# Mutational analysis of a nanobody against a DUF503 domain-containing protein

The target is a DUF503 domain-containing protein from Syntrophomonadaceae.

Target sequence: MYVVYGKITLFLPYCSSLKEKRKIVLSIVDRVRKRFNVSIAEVDDHELWQRCSLGFAAVTAKHAEIESIIEAVYSSMDRHINQLQILSFHYDITRPSDK

Starting nanobody, numbered sequentially along the chain: DVQLVESGGGLVQAGGSLRVSCAASGRISGNYIMGWFRQAPGKEREFVAAIYLQIGITYYADSVKGRFTISRDSAKNTVYLQMNSLKPEDTAVYYCAALEGLGFLREAREEDFGYWGQGTQVTVSS

Here is the predicted structure of the unmutated complex.
């Protein structure tokens, strides 16, 4: 069993309201969830119009699926490429000990 | 605009190793896919390997899987292709290419890559 988790920090240079930010965030979140069963949410910077911190986590039985999950999260932002800048994209993989 | 410069090509004997580099300059951001294509004499250019600059996830053509490794140095905007267990059929001009986008790497086609280097010759003798 593998757990993948990460944190993404976004800059939204043209965003002028929390409502506008929520639309972008929801679009990303919905796109990720269509491809994989991933927990993803805004985890910081909730009151900032031009910053968004997303956290994500997923469980998989297959090591090969880990890269597909990370790629899906990353590519979910492609539709918004002109509306955001990815400041950081960090992830890690852990294998819970069962021996 | 983005400019790509390959280096590190040369002559190597079969079974040997070689590393080629691609330095990117200009307006590079973290949302680029960078990759390697190759063209042998009389053949069509073919995909070799690619990497997302931002997240480091890679994809390889079946013919090089297990022998070649693509890697990045994001501080220098440089991508490397480590080529091990080289065969005469790996002889080609190797081209660095870049595609701006966050799309799925395996869905990217040669025509989607908007920036290309001049190429570096790799020759594998038997």
């Amino acid at each position: 069993m593998y757990v993948v988790y990460g944190k993404i920090t976004l800059f939204l240079p043209y965003c002028s309201s929390l409502k506008e930010k929520r639309k972008i965030v929801l679009s990303i979140v919905d796109r990720v969830r269509k491809r994989f069963n991933v927990s993803i949410a805004e985890v910081d910077d909730h009151e900032l119009w031009q910053r968004c911190s997303l956290g994500f986590a997923a469980v998989t039985a297959k090591h090969a699926e880990i890269e597909s999950i990370i790629e899906a999260v990353y590519s979910s932002m492609d539709r918004h490429i002109n509306q955001l800048q990815i400041l950081s994209f960090h992830y890690d993989i852990t294998r819970p000990s069962d021996k | 605009d983005v400019q790509l410069v390959e280096s590190g090509g040369g002559l190597v004997q079969a079974g040997g190793s070689l590393r080629v580099s691609c330095a990117a300059s200009g307006r590079i951001s973290g949302n680029y896919i960078m990759g390697w294509f190759r063209q042998a004499p009389g053949k069509e250019r073919e995909f070799v390997a690619a990497i997302y600059l931002q997240i480091g996830i890679t994809y390889y053509a079946d013919s090089v899987k297990g022998r070649f490794t693509i890697s990045r140095d994001s501080a220098k905007n440089t991508v490397y292709l480590q080529m091990n267990s080289l065969k005469p059929e790996d002889t080609a001009v190797y081209y660095c290419a870049a595609l701006e986008g966050l799309g799925f790497l395996r869905e990217a086609r040669e025509e989607d890559f908007g920036y290309w280097g001049q190429g570096t010759q790799v020759t594998v003798s038997s």

All structures and changes in binding described here are computational predictions, not experimental observations.

## 1. Gly103Ala

Gly103Ala is predicted to render the binder less potent at binding the target than the starting design. Gly103, in CDR3, only grazes Ser75 and Asp78 on a target helix, and the variant has no reliable binding pose. The loop may need glycine's small size or backbone freedom here. The starting design remains the current lead.

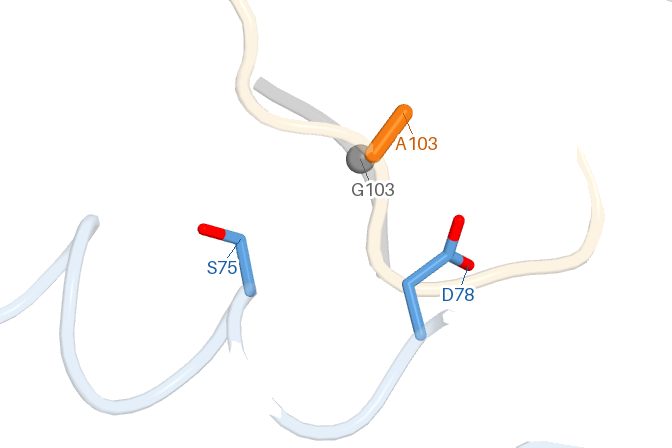
Gly103Ala near target Ser75 and Asp78, with the old side chain in gray, the new one in orange and target residues in blue. The close-ups each come from a single predicted structure, whose polar contacts are dashed; the text counts only contacts that most of the models share.

## 2. Ile55Leu/Gly101Glu

Comparing Ile55Leu/Gly101Glu with the current lead, the predicted advantage in binding lies heavily with the lead. In CDR2, Ile55 rests against target Tyr74 and Phe89, and its backbone hydrogen-bonds to Tyr91. In CDR3, Gly101 brushes target Asp78 and Ile81. The variant cannot be placed with confidence. Leucine may fit poorly, or glutamate may repel Asp78, but the pairing leaves the cause open.

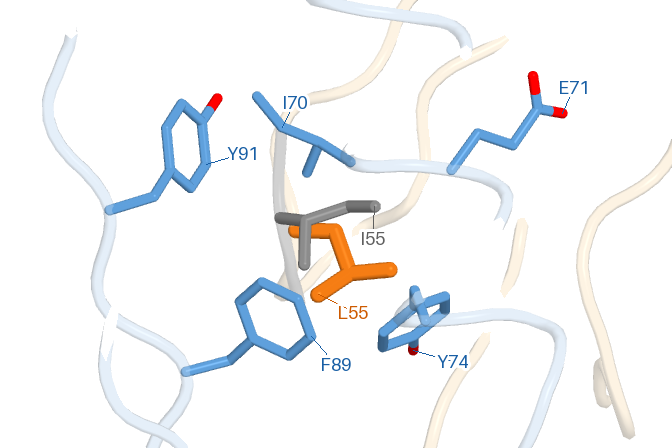
Ile55Leu near target Tyr74, Phe89 and Tyr91, with the variant laid onto the earlier design's pose.

## 3. Tyr52Trp

The expected effect of Tyr52Trp is that binding gets much weaker. Tyr52, in CDR2, hydrogen-bonds to target Glu71 and lies against both Glu71 and Tyr74. Tryptophan yields no dependable pose, perhaps because its larger ring cannot occupy the same space or reproduce the hydroxyl's reach.

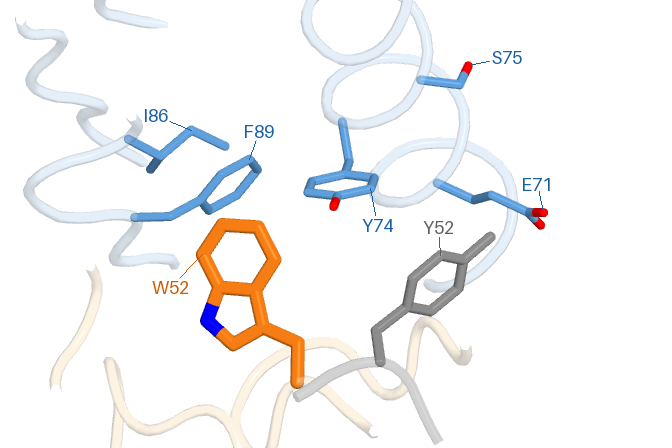
Tyr52Trp near target Glu71 and Tyr74.

## 4. Ile57Tyr/Gly103Val

Ile57Tyr/Gly103Val is predicted to leave the binder far less potent than the current lead. Ile57, in CDR2, sits against Glu67, Ile70 and Glu71 of the target helix, while Gly103 lies at the edge of contact. No convincing complex emerges. Both mutations add bulk, and since even alanine is unfavorable at 103, valine could be responsible without any help from tyrosine.

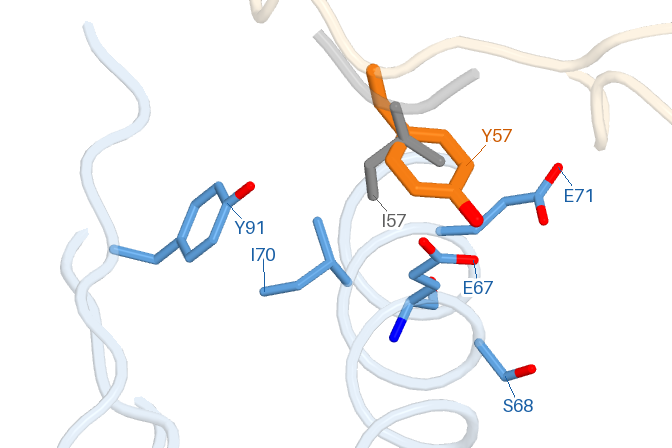
Ile57Tyr near target Glu67, Ile70 and Glu71.

## 5. Gln54Met

Gln54Met and the current lead are predicted to tie in binding. Gln54, in CDR2, touches Tyr74 on the target helix and Ile86 on the neighboring strand. Methionine keeps both and reaches Phe89, while binder Tyr59 gains a hydrogen bond to target Glu71. These additions bring no evident benefit, and the mutation is not retained.

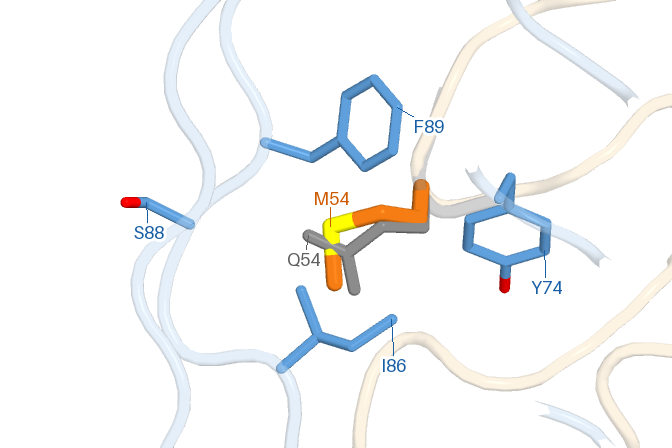
Gln54Met near target Tyr74, Ile86 and Phe89.

## 6. Ile55Phe

Ile55Phe is expected to weaken binding greatly. Isoleucine's fit against target Tyr74 and Phe89, with its backbone hydrogen bond to Tyr91, gives way to an uncertain pose. An aromatic ring might seem a natural partner for these residues, but the site appears to prefer isoleucine's compact shape.

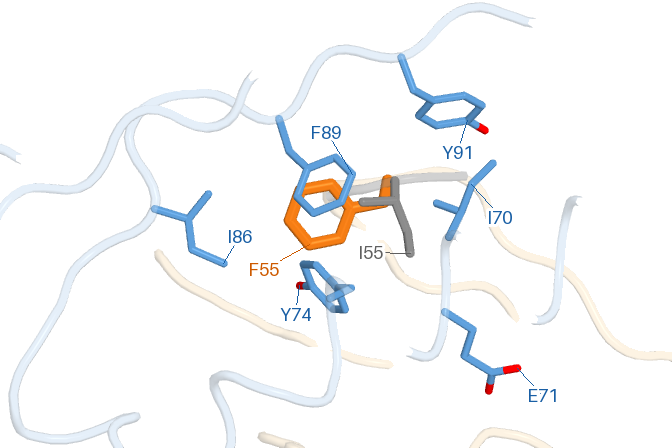
Ile55Phe near target Tyr74, Phe89 and Tyr91, with the variant superimposed on the earlier design's pose.

## 7. Leu102Pro

Leu102Pro is predicted to make the binder less potent than the current lead. Leu102, in CDR3, nestles among target Tyr74, Met77, Asp78 and Ile86, and its backbone hydrogen-bonds to Ser75 and Asp78. The variant has no well-defined pose. Proline has a shorter reach, lacks the amide hydrogen and restricts the backbone, so it plausibly compromises both roles.

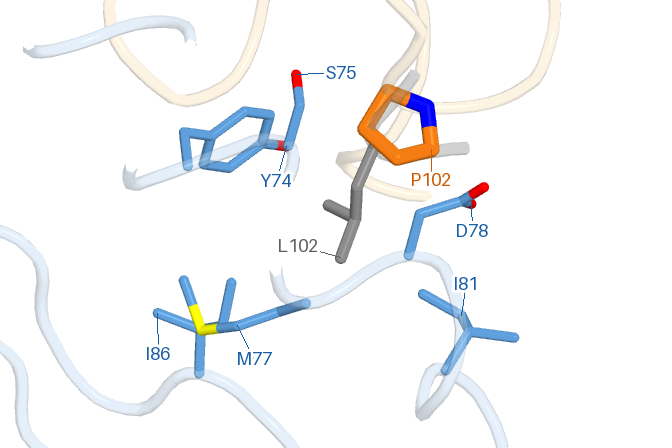
Leu102Pro near target Tyr74, Ser75, Met77, Asp78 and Ile86.

## 8. Gln54Phe

Between Gln54Phe and the current lead, predicted binding favors the lead. Glutamine contacts target Tyr74 and Ile86, whereas phenylalanine leaves the binding pose unresolved. Since methionine is tolerated here, the difficulty is probably the width and rigidity of the ring rather than the loss of polarity.

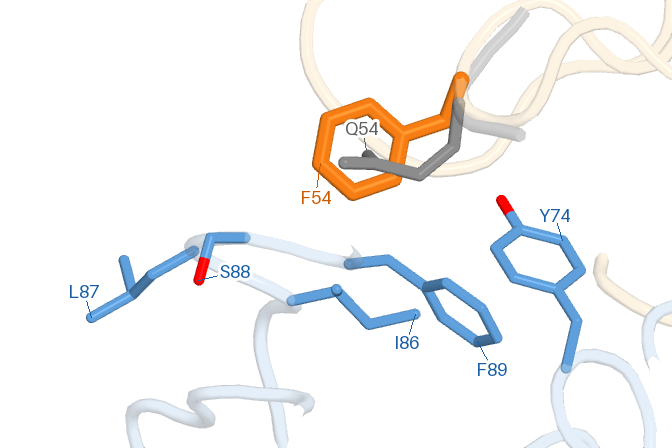
Gln54Phe near target Tyr74, Ile86 and Phe89.

## 9. Asn31Ser

With Asn31Ser, binding is expected to be neither stronger nor weaker. Asn31, in CDR1, makes only glancing contact with target Tyr74 and Ile81. Serine hydrogen-bonds to Tyr74, and binder Gln54 gains a hydrogen bond to the backbone of target Ile86. Such bonds may do little more than replace those made with water. The current lead keeps Asn31.

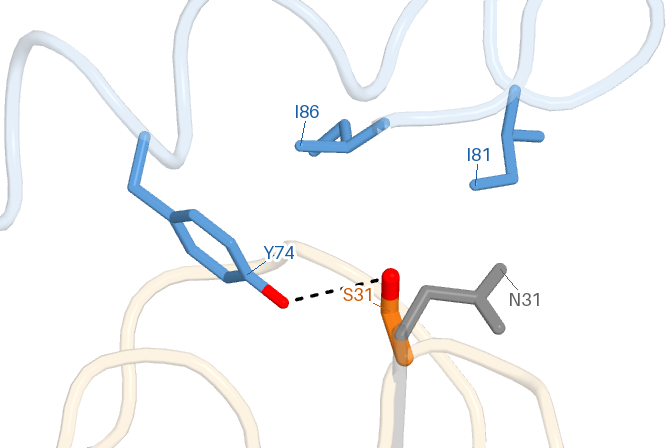
Asn31Ser near target Tyr74, Ile81 and Ile86.

## 10. Gln54Leu/Phe104Leu

Gln54Leu/Phe104Leu is predicted to render the binder more potent than the current lead. Leu54 keeps target Tyr74 and Ile86 and adds Phe89. In CDR3, Phe104 lies against target Arg35, Glu71, Ala72 and Ser75, of which leucine retains only Glu71 and Ser75. Elsewhere, binder Ile55 gains contact with target Ile70, while the backbone hydrogen bonds from binder Leu102 to Ser75 and from binder Leu105 to Glu71 disappear.

Better nonpolar packing by CDR2 may outweigh these losses. However, methionine at 54 reaches the same target residues without benefit, and neither mutation is tested alone, so the credit cannot be divided. Both are carried forward in the new lead.

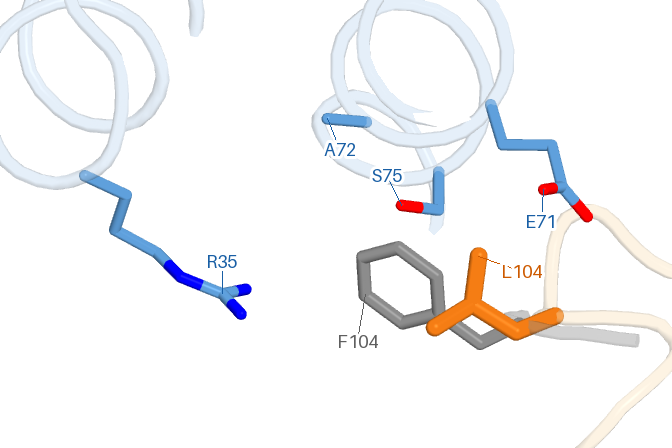
Phe104Leu near target Arg35, Glu71, Ala72 and Ser75.

## 11. Ile57Leu/Leu104Ala

Ile57Leu/Leu104Ala stands at a large predicted disadvantage in binding to the current lead. Ile57 covers target Glu67, Ile70 and Glu71, and Leu104 covers Glu71 and Ser75. With one side chain reshaped and the other shortened, no trustworthy pose is found. Either change could loosen the packing around Glu71.

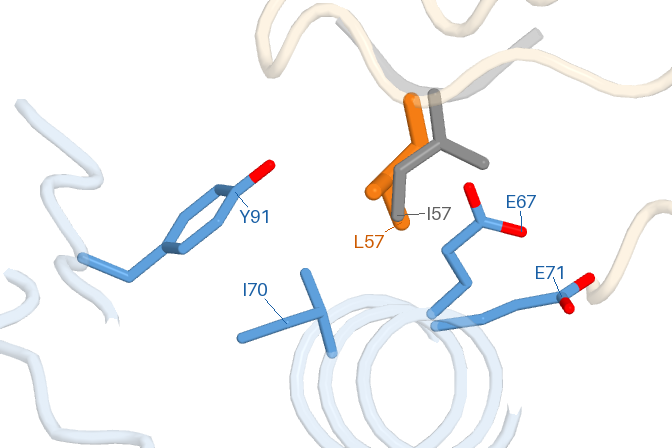
Ile57Leu near target Glu67, Ile70 and Glu71.

## 12. Leu102Ile

The predicted effect of Leu102Ile is that binding gets much weaker. In the current lead, Leu102 contacts target Tyr74, Met77, Asp78, Ile81 and Ile86, with a backbone hydrogen bond to Asp78. Isoleucine keeps the nonpolar partners and touches Ser75, but loses both the contact and the bond with Asp78. Branching next to the backbone may shift the loop away from this acidic residue.

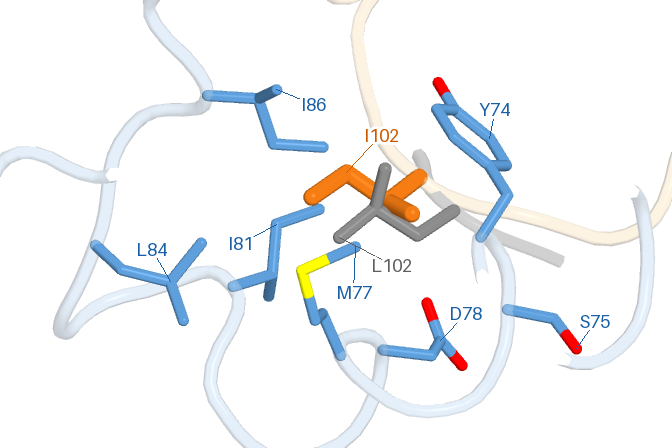
Leu102Ile near target Tyr74, Ser75, Met77, Asp78, Ile81 and Ile86.

## 13. Leu102His

Leu102His is expected to leave the binder less potent than the current lead. Histidine preserves the backbone hydrogen bond to target Asp78, and binder Gly103 gains one to the same residue, but of leucine's packing partners only Ile81 remains. The polar ring seems ill suited to this largely nonpolar patch. The predicted penalty is smaller than for isoleucine, possibly because Asp78 stays engaged.

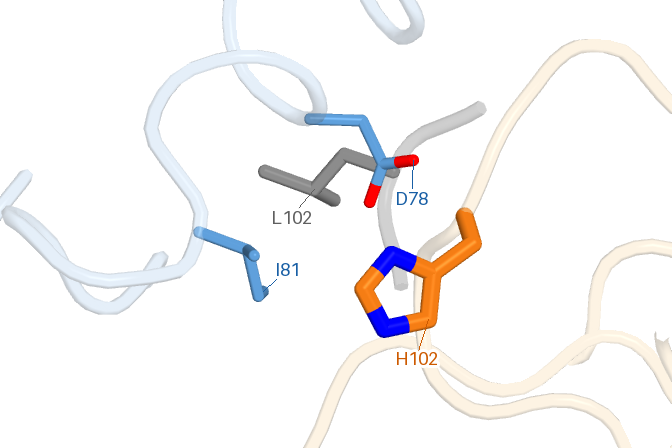
Leu102His near target Asp78 and Ile81, with the old binder laid onto the new pose.

## 14. Leu54Ile

Set against the current lead, Leu54Ile holds a large predicted advantage in binding. Isoleucine keeps leucine's contacts with target Tyr74, Ile86 and Phe89 and adds Ser88. Binder Asn31 also settles against target Ile81 and hydrogen-bonds to the backbone of Leu84 and Ile86.

Because the two side chains are isomers, the gain points to shape rather than size. Isoleucine's branch near the backbone may seat CDR2 more closely against the target strand, bringing CDR1 within bonding distance. This variant, which retains Leu104, becomes the current lead.

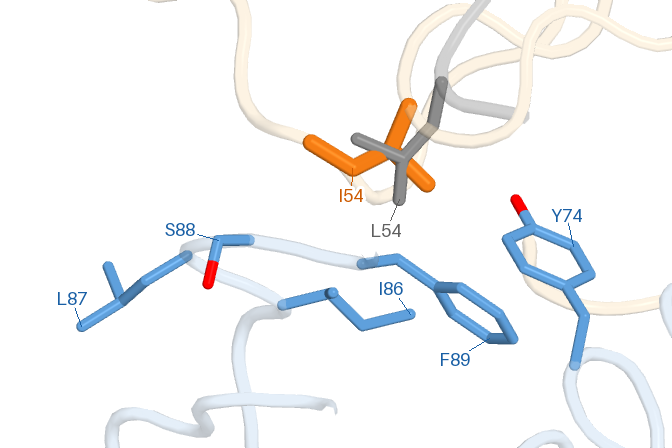
Leu54Ile near target Tyr74, Ile86, Ser88 and Phe89.

## 15. Gly103Ala

In this new background, Gly103Ala is expected to make binding much weaker. The backbone of Gly103 now hydrogen-bonds to target Asp78, whereas alanine keeps no stable contact. Binder Leu102 also loses target Ile86, and binder Asn31 loses its bond to the Leu84 backbone. As with the starting design, the result suggests that the loop requires glycine's conformation or lack of bulk.

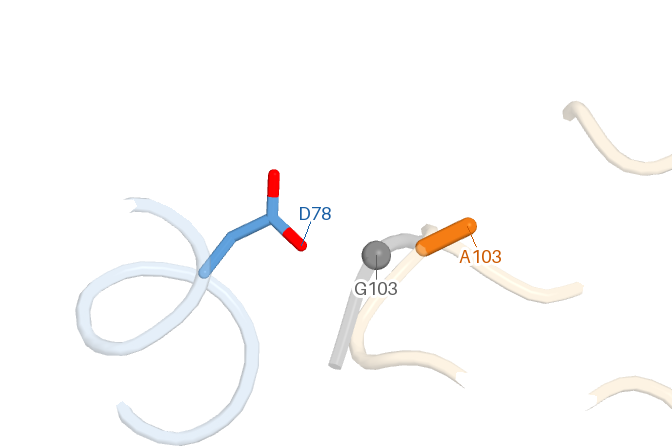
Gly103Ala near target Asp78.

## 16. Tyr52Ile

Tyr52Ile is predicted to render the binder far less potent than the current lead. Isoleucine still touches target Tyr74 but gives up tyrosine's packing and hydrogen bond with Glu71. Binder Asn31 trades target Ile81 for Ile86 and loses its bond to Leu84, and binder Leu102 loses its bond to Asp78. Tyr52 thus appears to hold the other loops in register as well as engaging Glu71.

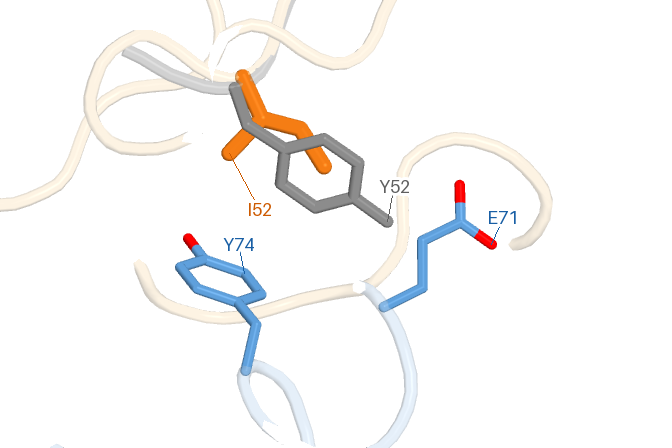
Tyr52Ile near target Glu71 and Tyr74.

## 17. Ile54Met

For Ile54Met against the current lead, predicted binding strongly favors the lead. Methionine retains target Tyr74, Ile86 and Phe89 but not Ser88. Binder Asn31 loses Ile81 and its hydrogen bonds to the Leu84 and Ile86 backbone, and binder Arg106 comes close to the like-charged target Arg35. The contacts gained with isoleucine are undone, which supports the inference that its shape matters more than hydrophobicity alone.

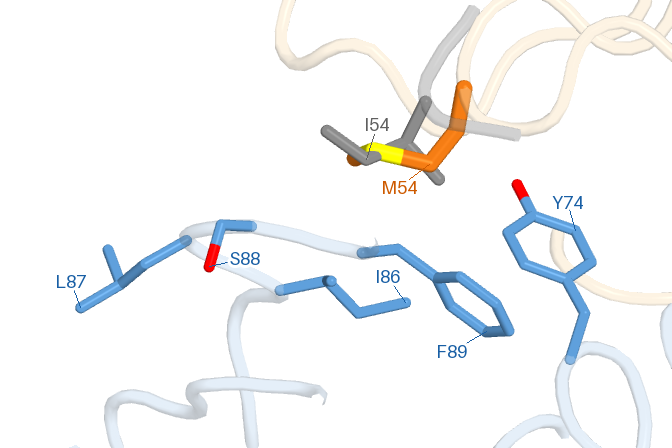
Ile54Met near target Tyr74, Ile86, Ser88 and Phe89.

## 18. Ile57Leu/Gly103Ala

The expected effect of Ile57Leu/Gly103Ala is that binding gets much weaker. Leu57 preserves isoleucine's contacts with target Glu67, Ile70 and Glu71, while Ala103 forfeits the hydrogen bond to Asp78 and only skims Tyr74. Binder Asn31, Ile54 and Leu102 lose target Leu84, Ser88 and Ile86, respectively. Gly103Ala alone carries a large predicted penalty and could account for the result, leaving the effect of Leu57 unknown.

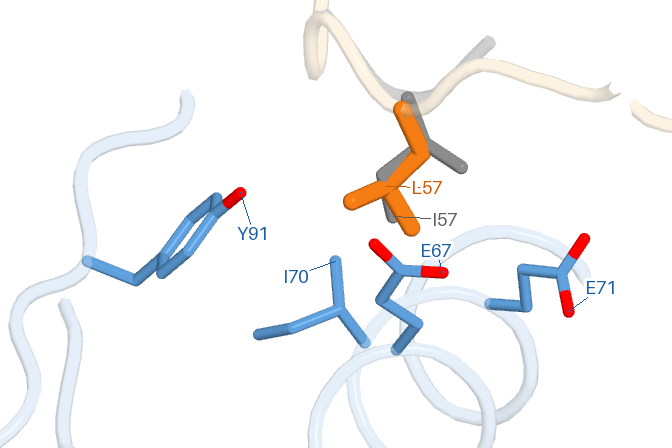
Ile57Leu near target Glu67, Ile70 and Glu71.

## 19. Tyr52Trp

Tyr52Trp is predicted to make the binder far less potent than the current lead. Tyrosine's hydrogen bond to target Glu71 and its fit against Glu71 and Tyr74 again give way to an unreliable pose. The mutations adopted at 54 and 104 do not appear to make this site any more accommodating to tryptophan.

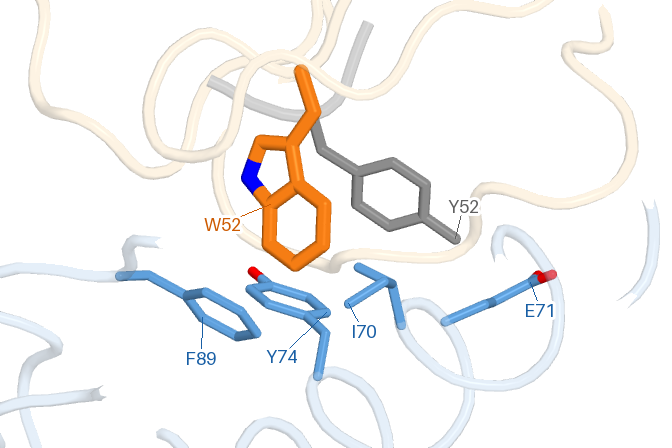
Tyr52Trp near target Glu71 and Tyr74.

## The resulting design and the target's preferences

The best design is variant 14, which differs from the start by Gln54Ile/Phe104Leu. It is predicted to bind far more strongly, with a confidently modelled interface.

Final sequence: DVQLVESGGGLVQAGGSLRVSCAASGRISGNYIMGWFRQAPGKEREFVAAIYLIIGITYYADSVKGRFTISRDSAKNTVYLQMNSLKPEDTAVYYCAALEGLGLLREAREEDFGYWGQGTQVTVSS

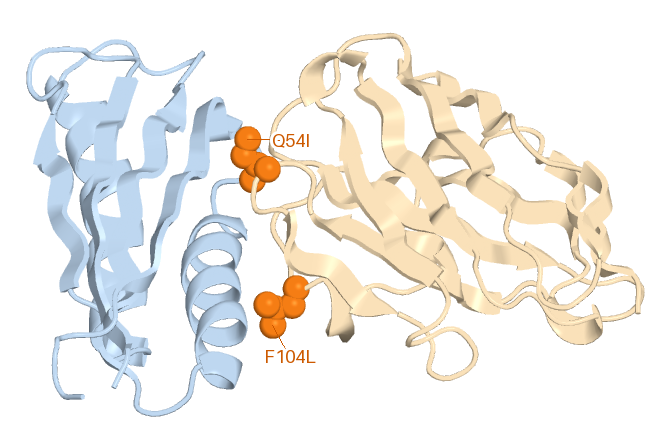
The final complex, with the target in pale blue, the binder in pale orange and the side chains that differ from the start as orange spheres.

The predictions favor a binder that closely fits the target helix from Glu67 to Asp78 and the adjacent strand, with target Tyr74 at the center. In CDR2, they favor tyrosine at 52 to hydrogen-bond with target Glu71, and isoleucine at 54 and 55 to span the nonpolar surface formed by Ile70, Tyr74, Ile86 and Phe89. Binder Ile57 covers the helix near Glu67, although it is never varied alone. In CDR1, Asn31 supplies an amide for the backbone of target Leu84 and Ile86, an interaction that appears with Ile54.

In CDR3, the predictions favor leucine at 102, against target Tyr74, Met77, Ile81 and Ile86, flanked by glycines. The backbone of Gly101 bonds to target Tyr74, and those of Leu102 and Gly103 to Asp78. Leucine at 104 suffices to cover target Glu71 and Ser75, although its separate contribution is unresolved.

The predictions disfavor phenylalanine at 54 or 55, tryptophan or isoleucine at 52, proline, histidine or isoleucine at 102, and even a methyl group at 103. Side-chain shape appears to matter more than added bulk, since the same exchange of leucine for isoleucine greatly strengthens predicted binding at 54 and greatly weakens it at 102.